# Supplementary Note: Contact chemistry of a two-helix minibinder on a molybdenum cofactor biosynthesis protein

## The site and the starting design

The target was a bacterial molybdenum cofactor biosynthesis protein, possibly one domain of it. Its chosen surface poses a mixed chemical problem. Strand residues Ile51, Leu55, Ile56 and Leu57 and helix residues Ala66 and Met67 offer greasy contact, but basic residues surround them: Lys62 and Lys70 on one side, Arg24, Arg28 and Arg54 on the other. A binder must cover the first group while answering the charge of the second.

Target sequence: MKKHILKINDVKAAVLTCSDKGSRGLRRDTAGPAVEKTLSRLQSSGLDVKITARLILPDERKQIGAMLKKWCDTGIADVIFTVGGTGMGPRDCAPEATRDVMDKLCPGIPELIRWESFKITKHAALSRATAGIRKKTLIINLPGSQKAARQTSAALLAILPHAVELLRGHTEH

The binder was a minibinder of 64 residues, with an N-terminal loop followed by two helices.

Starting binder sequence: MKTFGELTDEELDEYLDERIAAWQEYKKLREIDISEEEKEKRNQEFQDKQAEIMRKYEELLNER

A model of the two together, with the target as the first chain:
């Protein structure tokens, strides 16, 4: 059994909801807050969780990509969750915006997300979610419904603290 | 039809900076234990401010 002592005492997260209707105020964003609440569960493990940014943008590839780049390049967060825009609709572009700006692909993360989502619905197979690293920030695409965003973010709680350690340069075993 | 993707890189950067600054100001001023009704009101005010910023840059695009 692997024993691990965390070298960090906080996690900085940003949440970007990708929604045409949400960005215009025509739909309340319930998924972004659900992710934020789910991440707060890490506090029971002694980690301070800071939400350093939370915004809603329309489903526009260049705008989403520019925001991801800005958040990564200014170092405001260890991890960015995009919420929504991962389906097969003509406006869905969160994965493409992420690929536009990432340096390294992280294929195991969307695999974990889809694996956990399959426990709920076979429609998880239609997700185009990705994950990648730009500089020292991890970007993870999450689905847009409140329930799905909560469940997928919950599935990531086990790996996020160590991922953040690695991103910050703590390469201990 | 013009989209925010047609902003120059500098204009897009400034636009996104305004969106971020408005969120940071709102979060700082609203981190108080309050009722769910008051949270809803403050969230709506935040969304209204974001829409105002978006309209500013939509007007910039429409004028060129």
């Amino acid at each position: 059994m692997k024993k691990h002592i965390l070298k960090i005492n906080d996690v900085k997260a940003a949440v970007l909801t990708c929604s045409d209707k949400g960005s215009r105020g025509l739909r309340r964003d319930t998924a972004g807050p659900a992710v934020e609440k789910t991440l707060s569960r890490l506090q029971s493990s002694g980690l301070d969780v800071k939400i350093t940014a939370r915004l809603i943008l329309p489903d526009e590839r260049k705008q989403i990509g520019a925001m991801l780049k800005k958040w990564c390049d200014t170092g405001i967060a260890d991890v960015i969750f995009t919420v929504g825009g991962t389906g097969m609709g003509p406006r869905d572009c969160a994965p493409e915006a992420t690929r536009d700006v990432m340096d390294k692909l992280c294929p195991g993360i969307p695999e974990l997300i889809r694996w956990e989502s399959f426990k709920i619905t076979k429609h998880a197979a239609l997700s185009r979610a990705t994950a990648g690293i730009r500089k020292k920030t991890l970007i993870i695409n999450l689905p847009g419904s409140q329930k799905a965003a909560r469940q997928t973010s919950a599935a990531l709680l086990a790996i996020l603290p160590h991922a953040v350690e690695l991103l910050r340069g703590h390469t201990e075993h | 039809m013009k989209t925010f993707g047609e902003l120059t890189d500098e204009e897009l950067d400034e636009y996104l900076d305004e969106r971020i600054a408005a969120w940071q100001e709102y979060k700082k001023l609203r981190e108080i234990d309050i009722s769910e009704e008051e949270k809803e009101k403050r969230n709506q005010e935040f969304q209204d401010k974001q829409a105002e910023i978006m309209r500013k840059y939509e007007e910039l695009l429409n004028e060129r």

Structures and outcomes alike were computed from predicted complexes, judged at the binding interface; nothing was measured. Each mutant was compared with the incumbent, the best design at that point.

## The N-terminal loop and the first helix

The first mutant carried E6D, in the binder's N-terminal loop. Its predicted effect was neutral, and the incumbent stayed. Neither Glu6 nor Asp6 held a steady contact with the target. The edit also kept the negative charge, so little was likely to change.

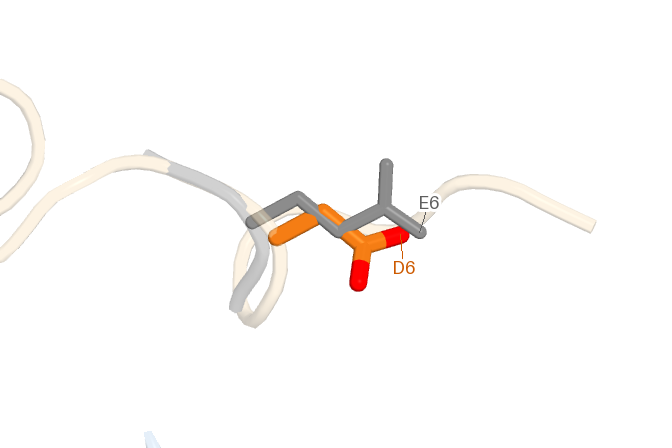
Close-up of E6D, with the old side chain in gray and the new one in orange; no target residue is close enough to be drawn. Only one of the repeated predictions is pictured each time, with dashes for its possible hydrogen bonds; some don't hold up in repeat predictions, and the text doesn't count them.

The next mutant, L16F in helix 1, came out behind in the prediction and was dropped. Leu16 had packed against target Ala66, Met67 and Lys70. Phe16 could not be placed reliably, so its contacts explain little; its larger ring may have fitted less well where leucine had sat.

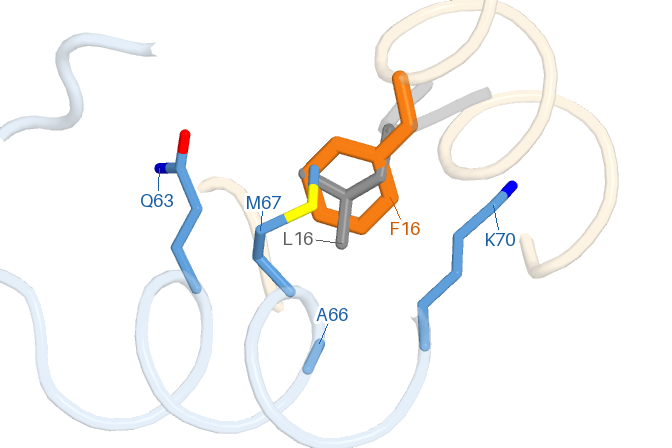
Close-up of L16F beside target residues Gln63, Ala66, Met67 and Lys70.

K27R, further along helix 1, was expected neither to help nor to hurt, and the incumbent was retained. Both the lysine and the arginine made only marginal contact with target Ile51. With the positive charge also preserved, the edit probably altered little that mattered.

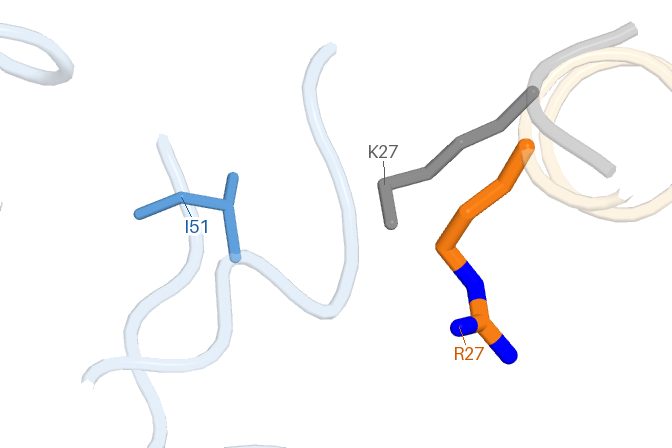
Close-up of K27R beside target residue Ile51.

One mutant combined L16F with E40D, in helix 2. The predicted effect was negative, and neither edit was carried forward. The leucine's packing on target Ala66, Met67 and Lys70 was again replaced by a phenylalanine of uncertain position. Glu40 had no steady contact at this stage, and Asp40 was poorly defined too. The pair does not reveal what E40D did by itself.

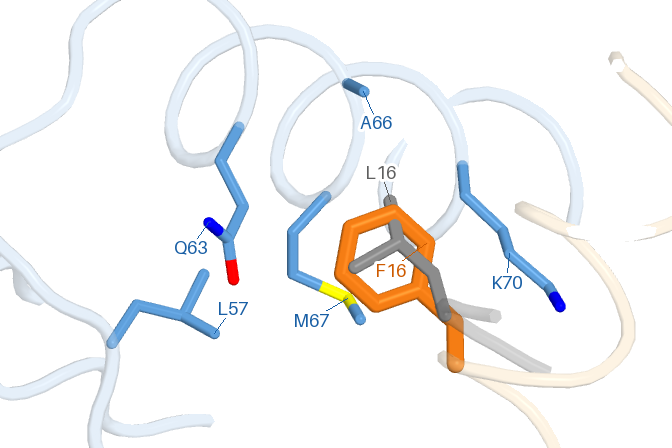
Close-up of L16F, from the mutant with E40D, beside target residues Leu57, Gln63, Ala66, Met67 and Lys70.

L16W was then paired with N43H, in helix 2, and this mutant also fell behind the incumbent in the prediction. Trp16 replaced a leucine that touched target Ala66, Met67 and Lys70, while His43 replaced an asparagine without a steady contact. Neither new side chain had a dependable position. Tryptophan's bulk may have been a poor match for the leucine's place, but the two effects cannot be separated.

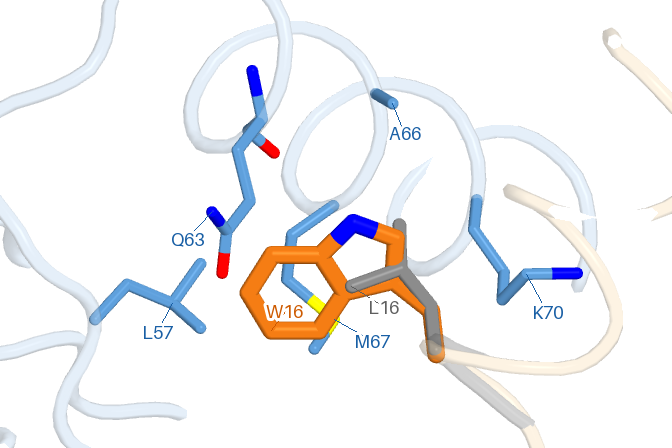
Close-up of L16W, laid onto the earlier design's pose, beside target residues Leu57, Gln63, Ala66, Met67 and Lys70.

I20V, one turn further along helix 1, was expected to hurt, and the incumbent stood. Ile20 had packed on target Met67 and Lys70. Valine is also greasy but smaller, and may have filled this place less fully; its modelled position was too uncertain to confirm that.

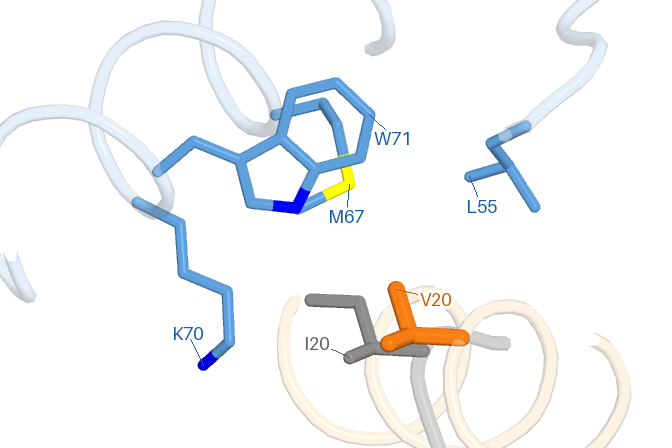
Close-up of I20V beside target residues Leu55, Met67, Lys70 and Trp71.

## The second helix and the facing side of the first

N43E, in helix 2, had a large positive predicted effect, and the mutant became the incumbent. Asn43 had made no steady contact. Glu43 packed on target Arg28 and formed a salt bridge with target Arg54, so the gain plausibly came from placing a negative charge between two arginines. Elsewhere, binder Gln47 gained a hydrogen bond to the backbone of target Asp29, Arg19 packed on Leu57, and Trp23 moved its hydrogen bond from the backbone of Arg54 to that of Thr52.

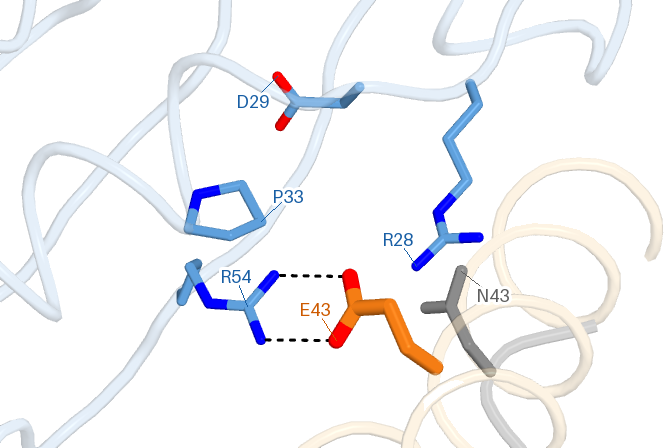
Close-up of N43E beside target residues Arg28, Asp29, Pro33 and Arg54.

W23F, in helix 1, came out behind this new incumbent and was rejected. Trp23 had packed on target Ile51, Thr52, Ala53 and Arg54 and hydrogen-bonded to the backbone of Thr52. Phe23 kept the packing except on Ile51, but lost the hydrogen bond. Phenylalanine is aromatic but has no polar group in its side chain, which may account for the decline, despite a new hydrogen bond from binder Tyr26 to target Arg54.

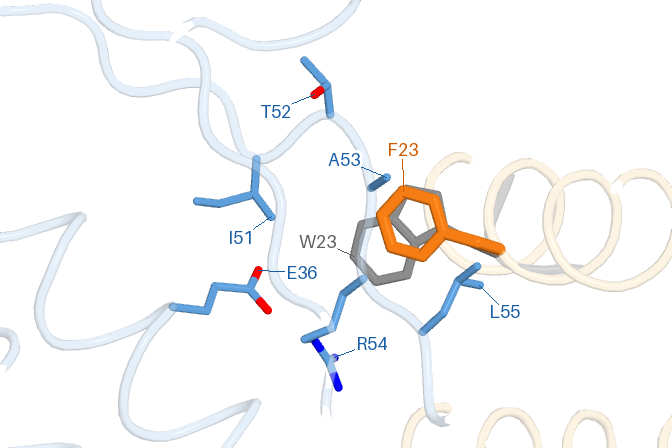
Close-up of W23F beside target residues Glu36, Ile51, Thr52, Ala53, Arg54 and Leu55.

For Y15F, also in helix 1, the predicted effect was negative, leaving the incumbent in place. Tyr15 had packed on target Gln63 and hydrogen-bonded to it; Phe15 packed on Leu57 instead. Losing the hydroxyl, and with it the polar contact, may have cost more than the greasy contact returned.

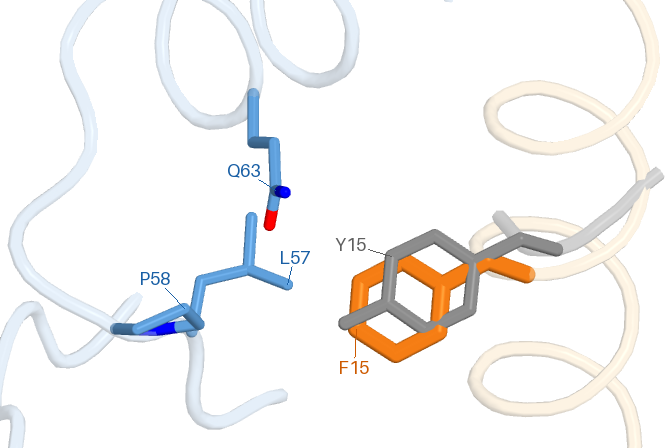
Close-up of Y15F beside target residues Leu57, Pro58 and Gln63.

Q47N, in helix 2, was expected to hurt badly and was not kept. Gln47 had packed on target Arg28, Asp29 and Ile56 and hydrogen-bonded to the backbone of Asp29. Asn47 held no steady contact, perhaps because its side chain is shorter. The salt bridges from binder Glu40 to target Arg28 and from Glu43 to Arg54 vanished as well.

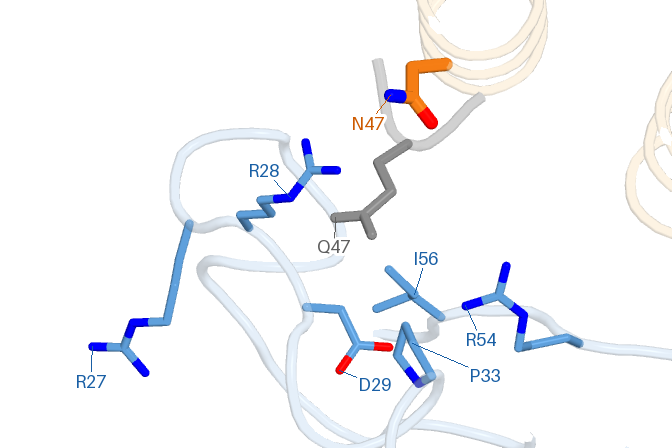
Close-up of Q47N beside target residues Arg27, Arg28, Asp29, Pro33, Arg54 and Ile56.

With Q44R, in helix 2, the prediction showed no clear change, so the incumbent remained. Gln44 had only grazed target Arg28, whereas Arg44 packed on it, bringing two positive charges together. Binder Glu40 also lost its salt bridge with Arg28. Added packing may have offset the unfavorable charge, though the contacts do not settle this.

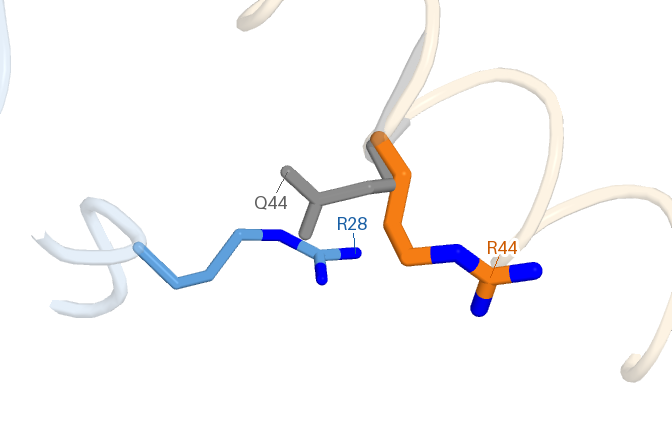
Close-up of Q44R beside target residue Arg28.

E40W, in helix 2, came out far behind in the prediction, and the glutamate was retained. Glu40 had by now formed a salt bridge with target Arg28. Trp40 still packed on that arginine but could not replace the negative charge, a likely reason for the loss.

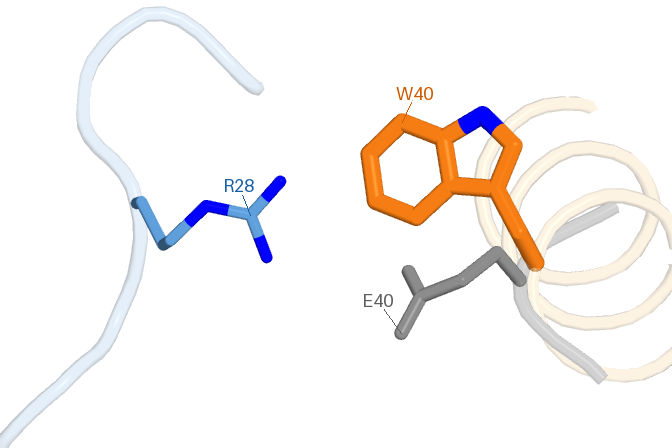
Close-up of E40W, with the old binder laid onto the new pose, beside target residue Arg28.

## Both helices against the strands and basic residues

D17N and R19K, both in helix 1, were made together. This mutant came out ahead in the prediction and became the incumbent. Asp17's salt bridge with target Lys70 became a hydrogen bond from Asn17. Lys19 kept the hydrogen bond to the backbone of Ile56 and the packing on Leu57 that Arg19 had made, and added packing on Leu55. That extra contact may have helped, but the pair does not show which edit mattered.

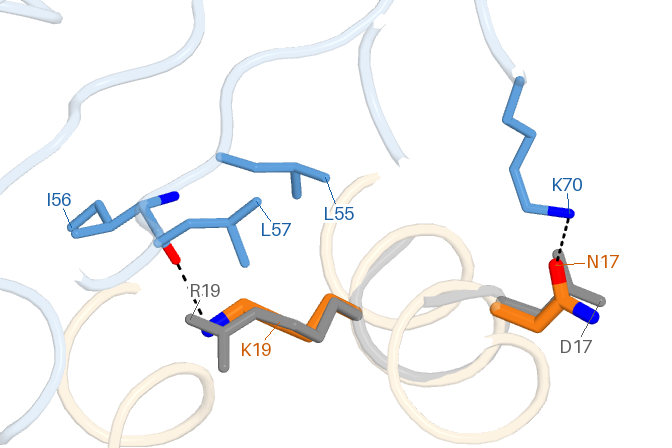
Close-up of D17N and R19K beside target residues Leu55, Ile56, Leu57 and Lys70.

Q50I, in helix 2, had a neutral predicted effect and was not carried forward. Gln50 had packed on target Leu55; Ile50 packed on neighboring Ile56. One strand contact was exchanged for another, which may be why the greasier side chain brought no advantage.

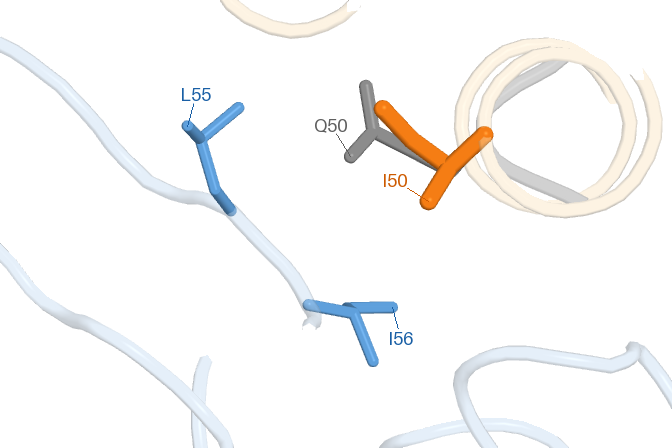
Close-up of Q50I beside target residues Leu55 and Ile56.

The mutant with K19A and E43N was expected to hurt badly, and the incumbent was kept. Ala19 lost the hydrogen bond to the backbone of target Ile56 and nearly all the packing of Lys19. Asn43 replaced the salt bridge to Arg54 with a hydrogen bond and no longer packed on Arg28. A shortened side chain and a lost negative charge could each have contributed; their shares are unknown.

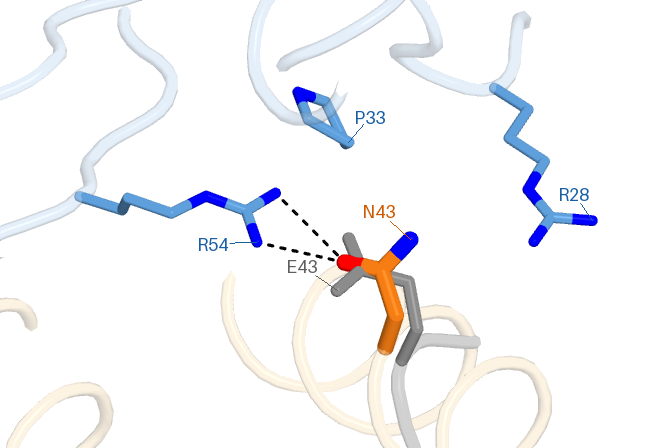
Close-up of E43N, from the mutant with K19A, beside target residues Arg28, Pro33 and Arg54.

L16K and Y26K, both in helix 1, gave another large negative predicted effect when combined, and both were discarded. Leu16 had packed on target Leu57, Ala66 and Met67. Lys16 still reached Ala66 and Met67 but also lay against Lys70, while Lys26 came close to target Arg54. Placing positive charges near basic residues probably hurt, though neither edit can be blamed alone. Binder Arg30 also lost its salt bridge with target Glu36.

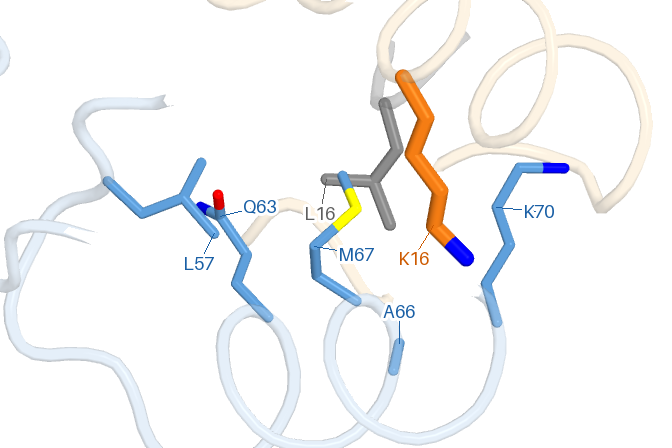
Close-up of L16K, from the mutant with Y26K, beside target residues Leu57, Gln63, Ala66, Met67 and Lys70.

M54H, in helix 2, was predicted to help, and it replaced the incumbent. Met54 and His54 packed on the same target residues, Ser23, Arg24 and Pro58, so the local contacts do not explain the gain. Elsewhere, binder Phe4 added packing on Pro58 and Glu60 and a backbone hydrogen bond to Gln63, while Tyr15 and Asn17 lost their hydrogen bonds to Gln63 and Lys70.

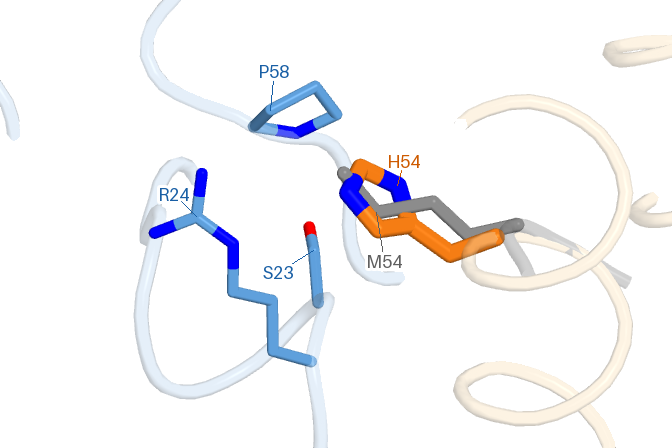
Close-up of M54H beside target residues Ser23, Arg24 and Pro58.

F4L, in the N-terminal loop, was combined with W23F, in helix 1. The mutant came out behind in the prediction, and the incumbent was unchanged. Leu4 kept the backbone hydrogen bond to target Gln63 but lost Phe4's packing on Pro58, Glu60 and Gln63. Phe23 again lost contact with Ile51 and the hydrogen bond to the backbone of Thr52. Loss of aromatic surface and of a polar contact may both have counted, in unknown proportion.

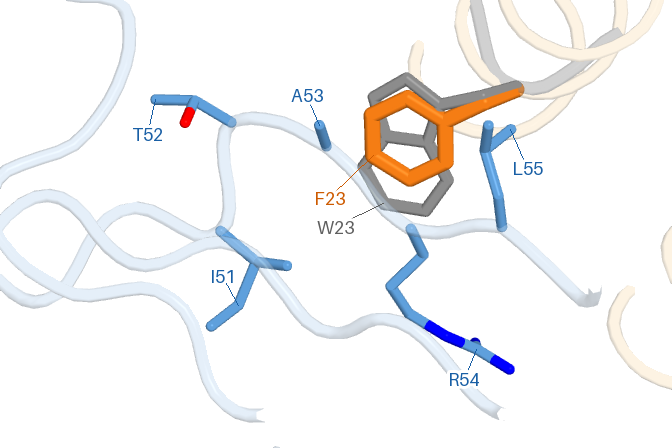
Close-up of W23F, from the mutant with F4L, beside target residues Ile51, Thr52, Ala53, Arg54 and Leu55.

## The final design

The best design overall was therefore the M54H mutant, which also carried N43E, D17N and R19K. Its predicted interface was confident, and it came out far ahead of the starting design in the prediction.

Final binder sequence: MKTFGELTDEELDEYLNEKIAAWQEYKKLREIDISEEEKEKREQEFQDKQAEIHRKYEELLNER

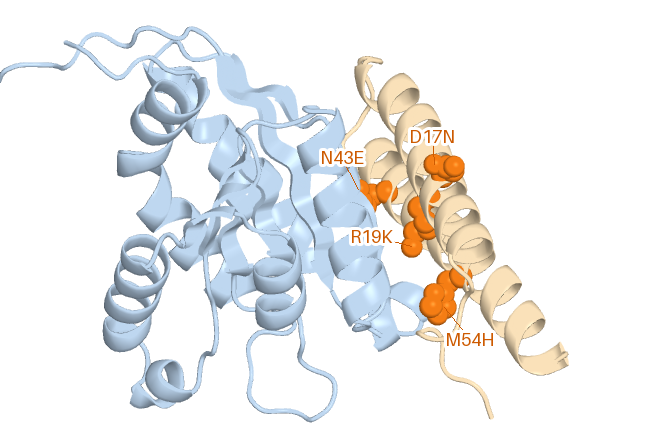
The whole final complex, with the target in pale blue, the binder in pale orange, and side chains that differ from the start as orange spheres.

## What this target wants from a binder

The predictions favored greasy side chains of the right size on helix 1 against target Met67 and Lys70. Leucine was preferred at position 16 over phenylalanine, and apparently over tryptophan and lysine, although those two were tested only alongside other edits. Isoleucine was preferred to valine at position 20. Position 23 favored tryptophan, which combined broad packing with a hydrogen bond to the target's backbone. Tyrosine was favored over phenylalanine at position 15, but its hydrogen bond to Gln63 was absent from the final model, so that bond cannot be the whole reason.

On helix 2, the predictions favored glutamate at positions 40 and 43, facing Arg28 and Arg54, and glutamine at position 47, reaching Asp29 and Ile56. The clearest single gain was glutamate at 43. Lysine at 19 and asparagine at 17 were favored as a pair, histidine at 54 for reasons the contacts leave open. Phenylalanine at 4 made useful-looking contacts, but its own contribution was never isolated.

The main things to avoid were replacing the acid at position 40 with an uncharged aromatic, shortening Gln47, and trimming Trp23. Adding positive charge near the target's basic residues also looked risky, though Q44R was tolerated. Positions 6, 27 and 50 accepted the single changes tried there with little predicted effect, leaving them as candidates for further variation.